The binder, an antibody Fv, covers a patch of helices and loops on a transglycosylase SLT domain-containing protein from Streptomyces. Its heavy chain faces a largely polar surface rich in arginine, while its light chain reaches a neighbouring, more hydrophobic area.

Target sequence: MELSEVTYEDPDDESGESAMRTYARRACELTGMDPEYGVPALVTIALRESASNHPQWRVNTNDSNTHGPVMADGHPQNCSRGATQCIPPTFAAYHQEGTATTPYDVVACMCATINYVRARYDVNQSGSNFAERVQQADPDRPPKGY

Starting design: VH: QVQLQESGPGLVKPSETLSLTCTVSGFPVSKWAWHWVRQAPGKGLEWLGVILDPESPSYNTPFTSRLTISVDTSKNQFSLKLSSVTAADTAVYYCAREHLNAFDHWGQGTLVTVSS VL: EIVLTQSPDFQSVTPKEKVTITCRASQSVGRILHWYQQKPDQSPKLLIKHASVLESGIPSRFSGSGSGTDFTLTINSLEAEDAATYYCQQIIKLPLTFGQGTKLEIK

Computed backbone of the complex, before any changes:
């Protein structure tokens, strides 16, 4: 999708690990990833990036490289958003057709993350190497921003 | 004030292994992604590979059999080894940091000449 | 592999003029397209990220536009220090690729 089509409303999806598993399973269904691999990986990322979609952590305003125009939610363009912390250009470029246009929608954010890691981390279609290739997705390794 | 500095031999004989190290200061090499790029004299930029996960680097297709990229977090360094070099591998080699999908910091570059 | 084709390869320009450089991708890269400046004997420097966002410290005379396959770097009032080679880069997917470069010289 085009960056200008990204919206910034927050649907206030549920928080917590159980909710993240439910959203992750739906994201795997929409992207053709095997939930056996994709769900644990996405839940781990969401925990590390936003405390499982906690309202206080849905936008990252870290001042390093947070430049760019201020978007409709009141934050600079380069701030990452949503449960898995996509920046709007990444969310737009990897947006899953048929999902919401806001990165604050958990399923849409997780779908964009799946498409992103397939393209940039060589994660395969089934997701069987997801934790192997993406440290942030591997619960047995320390956090590392992706 | 993140800084990257390439180091290694400037002359390598054909068929040998080119070995370079990028020393990172002001930021931990354990975060973000780290790239190698080269530029043959008078030519454009060529992406060689990236290390995002220390166990799972990714390489540009022509280099998959010859290139190894590794990281040493204790020294805050990442390295390149290119085996079986020829004159075609003569280039300036750059290391670079990727943050927010852009290469925001580059080393100064080091010329490596492959010659008998 | 995504091929980036820049135009022109070379341009001799007069100070204060507006300069436009184009980059065309062989397939869509969305807005995941960056511009770098490389002066003689220097490393590349990031100018513009995500097609249109100026990197911190870059003069406002530089701008970028485009999405999908067609991108433009513009220098609105060329200064002598802008003599350099300019590269576009896609990083939407591996392998990462650069355009062949556009060299700007001062008349």

Every structure and binding outcome here is computed, and none has been measured. Residues are numbered sequentially along each chain, without an antibody numbering scheme.

## Candidate 1: heavy N101E

Under heavy N101E, the predicted affinity moves upward. The CDR-H3 asparagine hydrogen-bonds to target T90, and the longer glutamate keeps that bond while also packing against the threonine. Elsewhere, heavy W32 and L52 gain contacts along target K144 to Y146, so the benefit may be partly indirect. This becomes the working design.

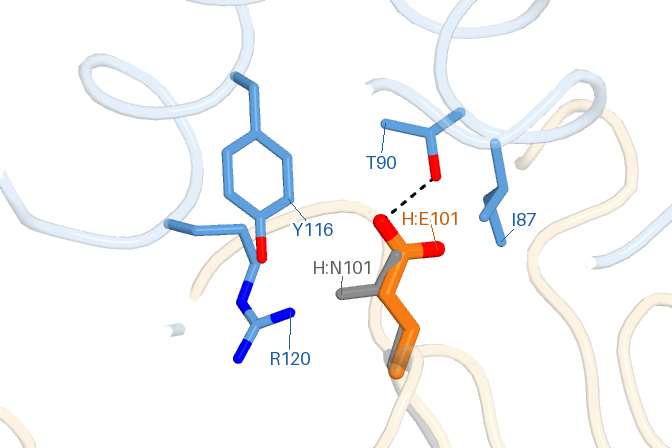
Heavy N101E beside target T90, Y116 and R120, with the old side chain gray, the new one orange and target residues blue. These views use one predicted model apiece and draw its polar contacts as dashes; some don't hold up in repeat predictions, and the text doesn't count them.

## Candidate 2: heavy L52V/light I92V

With heavy L52V/light I92V in place, the binder is predicted to underperform the working design by a wide margin. Heavy L52 in CDR-H2 lies against target Y121, K144 and Y146, and light I92 in CDR-L3 against target Y94. The variant cannot be placed reliably. Valine may be too short at either site, but the pair does not separate the effects. Neither edit is kept.

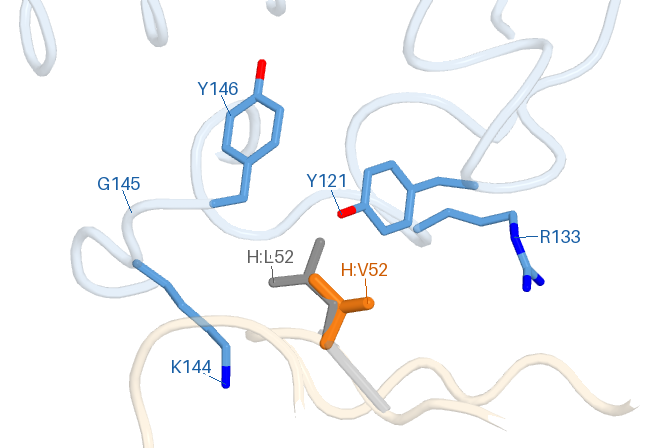
Heavy L52V, overlaid on the earlier design's pose, near target Y121, K144 and Y146.

## Candidate 3: heavy D53E

Once heavy D53E is made, the binder is expected to grip far more loosely than the working design. The CDR-H2 aspartate forms a salt bridge with target R141, whereas the glutamate variant has no trustworthy pose. Since the charge is unchanged, the extra length is the likely problem. Aspartate stays.

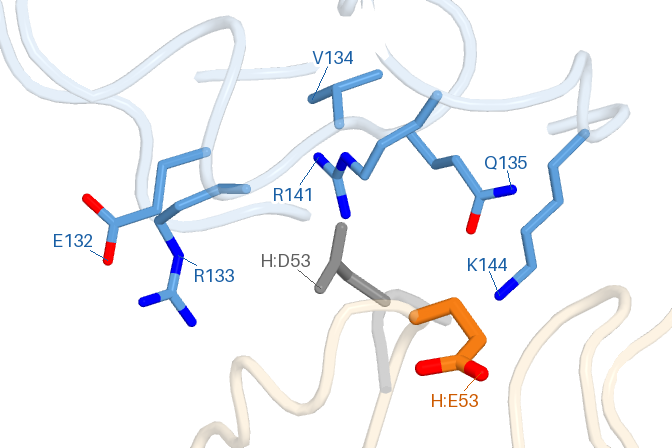
Heavy D53E among target E132, R133 and R141.

## Candidate 4: light I32N

Introduced into the working design, light I32N produces a large predicted loss in binding and is dropped. The CDR-L1 isoleucine rests on target P89 and A93. The new geometry is uncertain, but an amide would presumably give up water there without finding good hydrogen-bond partners.

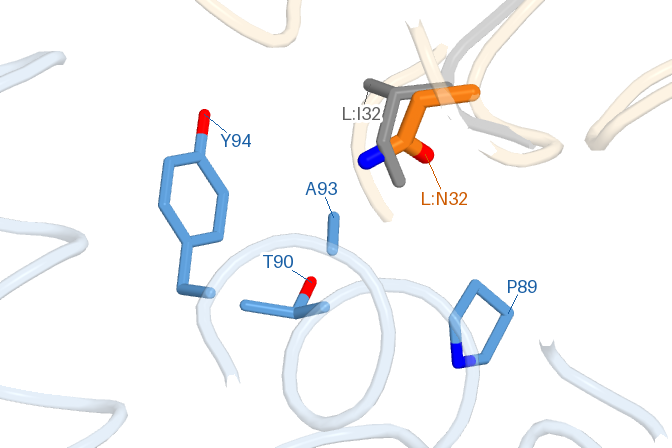
Light I32N facing target P89 and A93.

## Candidate 5: heavy W32A

In the prediction, the heavy W32A variant seems to bind about as strongly as the working design. The CDR-H1 tryptophan covers target G145 and Y146 and makes a backbone bond to G145. Alanine instead bonds through its backbone to target K144. Heavy L52 and S56 lose contacts while light H50 gains a bond to target N78, so the changes may offset each other. The ring looks dispensable, but the edit is not carried forward.

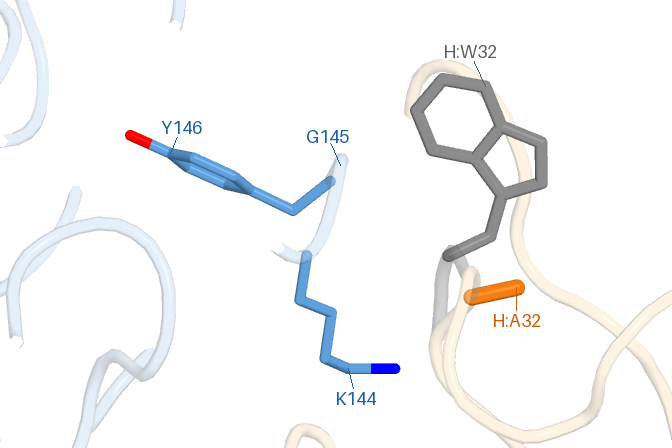
Heavy W32A beside target K144, G145 and Y146.

## Candidate 6: heavy S58G

The computed binding call for heavy S58G is a large loss. This CDR-H2 serine hydrogen-bonds to target D122 and R133. Glycine removes the hydroxyl and makes the backbone more flexible. Either could matter, and there is no dependable structure to distinguish them. Serine is retained.

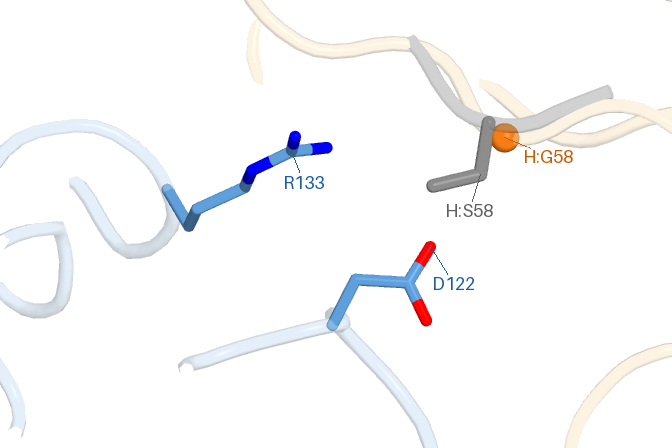
Heavy S58G next to target D122 and R133.

## Candidate 7: light I92V

Under light I92V alone, predicted affinity falls steeply, so isoleucine remains. It packs against target Y94 and also bonds to it through the backbone. The valine variant yields no convincing pose, suggesting that even one methyl group matters here. This edit could account for candidate 2 by itself, leaving the effect of heavy L52V unknown.

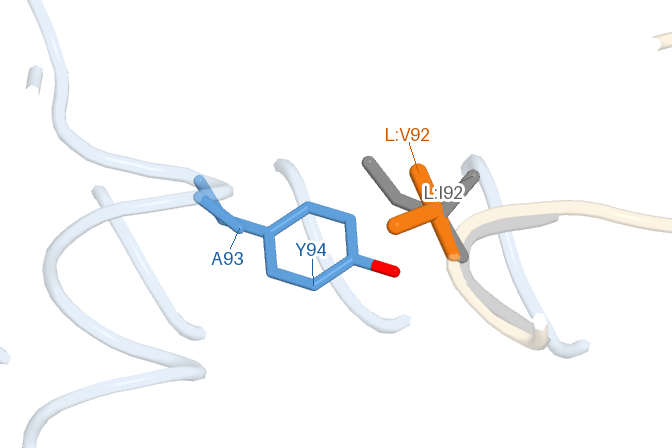
Light I92V beside target A93 and Y94.

## Candidate 8: heavy S56D/light I91L

With heavy S56D/light I91L in place, the modelled binder falls far short of the working design. Heavy S56 in CDR-H2 touches target R133 and bonds to it through the backbone, while the backbone of light I91 in CDR-L3 bonds to target R120. Aspartate might be repelled by nearby target E132, or leucine might fit poorly, but without a reliable pose both are guesses. Both edits are discarded.

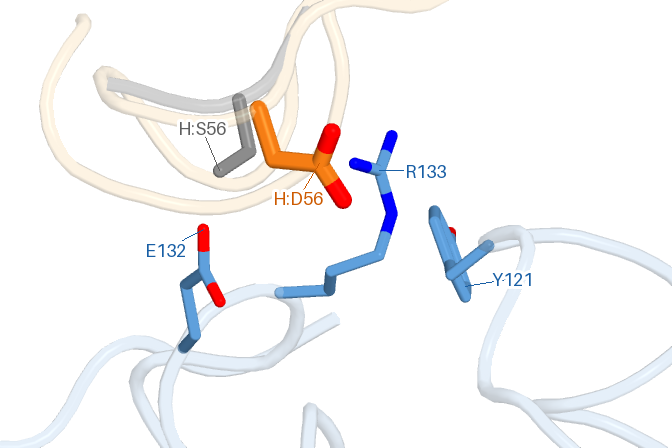
Heavy S56D, overlaid on the earlier design's pose, near target Y121, E132 and R133.

## Candidate 9: heavy A33N/L52Y

Once heavy A33N/L52Y is made, the binder is predicted to grip more tightly than the working design. Heavy A33 in CDR-H1 only grazes target Y121, whereas asparagine hydrogen-bonds to it. Heavy Y52 preserves leucine's packing on target Y121 and its backbone bond to K144, and adds a bond to the target's R120 backbone.

Several surrounding hydrogen bonds also come and go. Both new side chains plausibly help by supplying polar partners, though neither can be credited alone. The pair joins the working design.

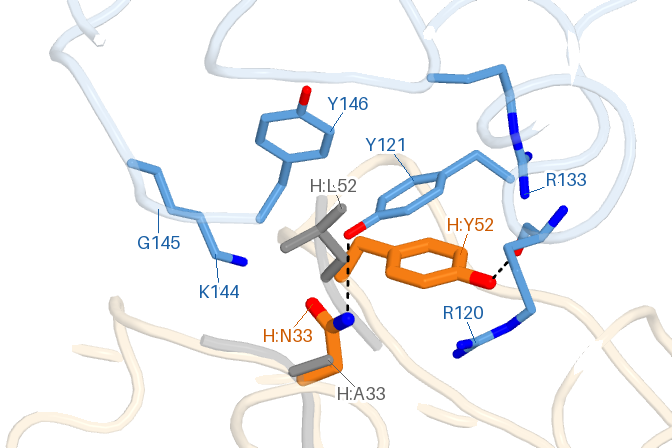
Heavy A33N/L52Y around target R120, Y121 and K144.

## Candidate 10: heavy Y52L/light I91Y

Introduced together, heavy Y52L/light I91Y produce a large loss in computed binding. Returning to leucine forfeits the bond to the target's R120 backbone, and heavy P57 loses its bond to target R133. Light Y91 contacts target R120 much as isoleucine does, and heavy E101 even gains a salt bridge to that arginine. The lost bonds or the bulkier ring could be responsible. The working design is unchanged.

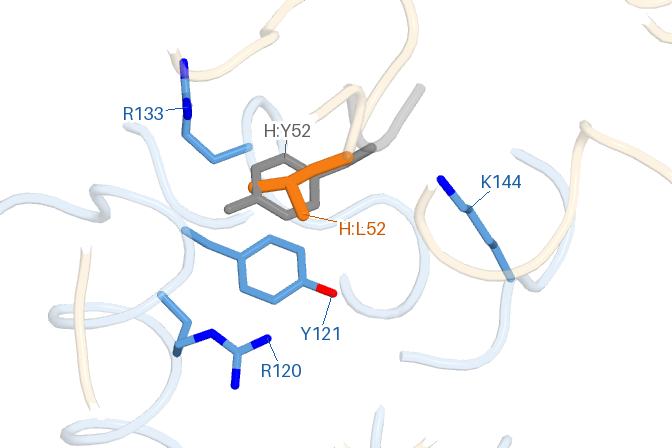
Heavy Y52L near target R120, Y121 and K144.

## Candidate 11: light I91A

It seems from the prediction that light I91A binds more strongly than the working design. Alanine gives up packing against target R120 but keeps the backbone bond. Meanwhile, heavy E101 gains a bond to target Y116, and heavy L100 loses contact with target N65. A smaller side chain may let CDR-H3 settle more favorably. The edit is kept.

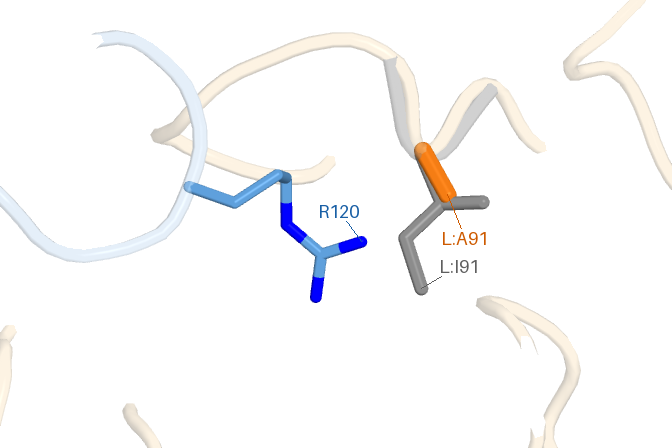
Light I91A beside target R120.

## Candidate 12: light L94F

The predicted call for light L94F is a loss. The CDR-L3 leucine packs against target R120 and makes a backbone-to-backbone bond with A119. Phenylalanine reaches target D122 as well but loses that bond, and light K93 and L96 lose their packing. The ring probably displaces the loop, so leucine stays.

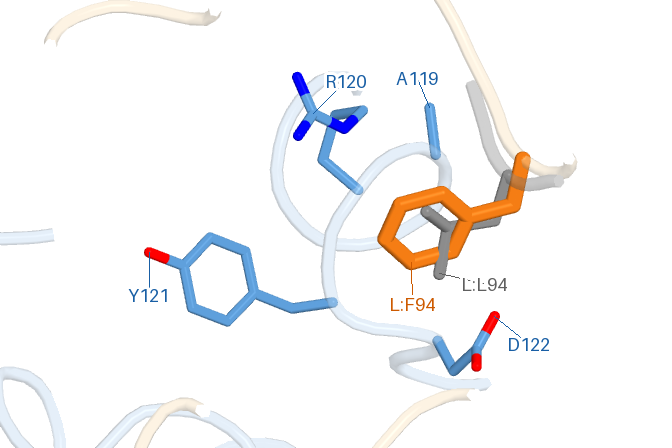
Light L94F among target A119, R120 and D122.

## Candidate 13: heavy P57S

Under heavy P57S, modelled affinity rises, and the edit enters the working design. Both residues bond to target R133 through the backbone, so the contacts do not explain the gain. Removing proline's ring constraint may relax CDR-H2.

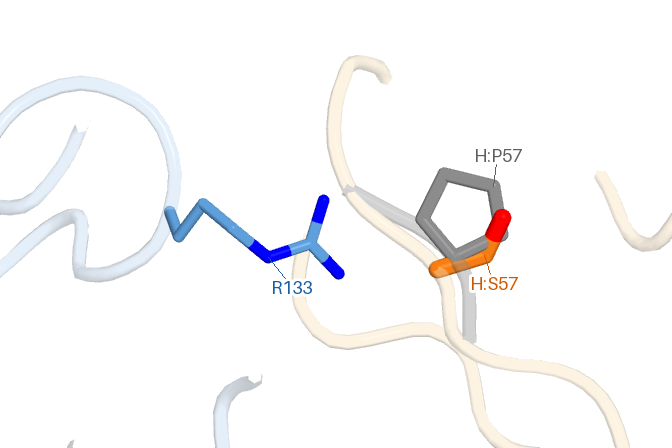
Heavy P57S next to target R133.

## Candidate 14: heavy D53N

With heavy D53N in place, the binder is predicted to match the working design. The salt bridge to target R141 becomes a hydrogen bond, and asparagine adds another to the target's E132 backbone. Taken with heavy D53E, this suggests that length matters more than charge here. Aspartate is retained.

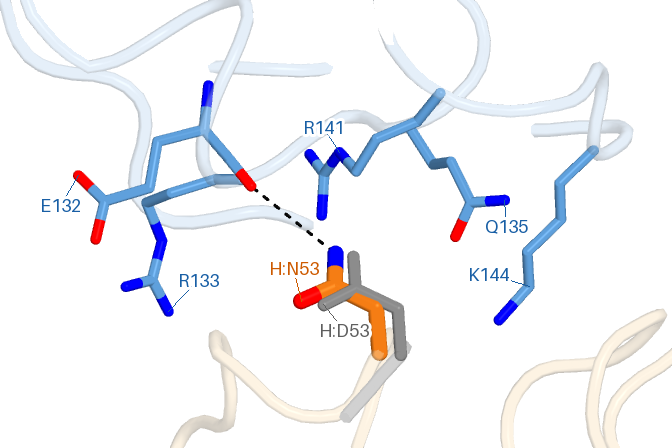
Heavy D53N among target E132, R133 and R141.

## What the predictions favor

The best design overall is candidate 13, which carries heavy A33N/L52Y/P57S/N101E and light I91A. It has a confidently modelled interface and is predicted to bind far better than the start.

Final design: VH: QVQLQESGPGLVKPSETLSLTCTVSGFPVSKWNWHWVRQAPGKGLEWLGVIYDPESSSYNTPFTSRLTISVDTSKNQFSLKLSSVTAADTAVYYCAREHLEAFDHWGQGTLVTVSS VL: EIVLTQSPDFQSVTPKEKVTITCRASQSVGRILHWYQQKPDQSPKLLIKHASVLESGIPSRFSGSGSGTDFTLTINSLEAEDAATYYCQQAIKLPLTFGQGTKLEIK

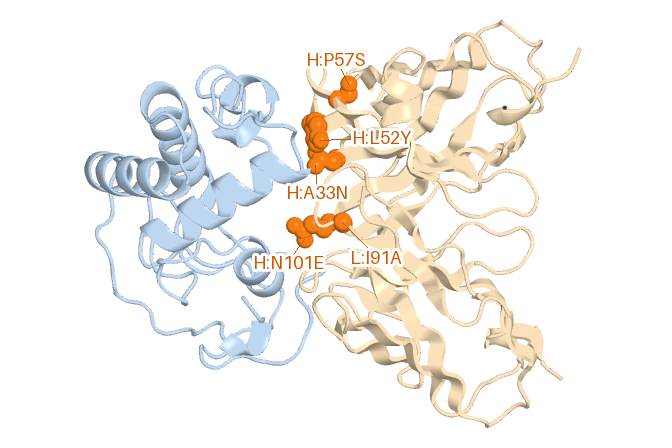
The final complex, with the target pale blue, the binder pale orange and side chains that differ from the start as orange spheres.

On the heavy chain, the predictions favor polar side chains of suitable reach. In CDR-H2, that means serine at 58 for target D122 and R133, aspartate or asparagine at 53 for target R141, and serine over proline at 57. Heavy N33 and Y52 are favored as a pair around target Y121. In CDR-H3, heavy E98 pairs with target R120, and heavy E101 meets target Y116.

On the light chain, they favor closely fitted hydrophobic residues: isoleucine at 32 against target P89 and A93, isoleucine at 92 against target Y94, and leucine at 94 against target R120. Light 91 keeps its backbone bond as alanine and fares best small.

The edits to avoid are those that lengthen heavy 53, strip heavy 58 to glycine, make light 32 polar, shorten light 92 or put an aromatic ring at light 94.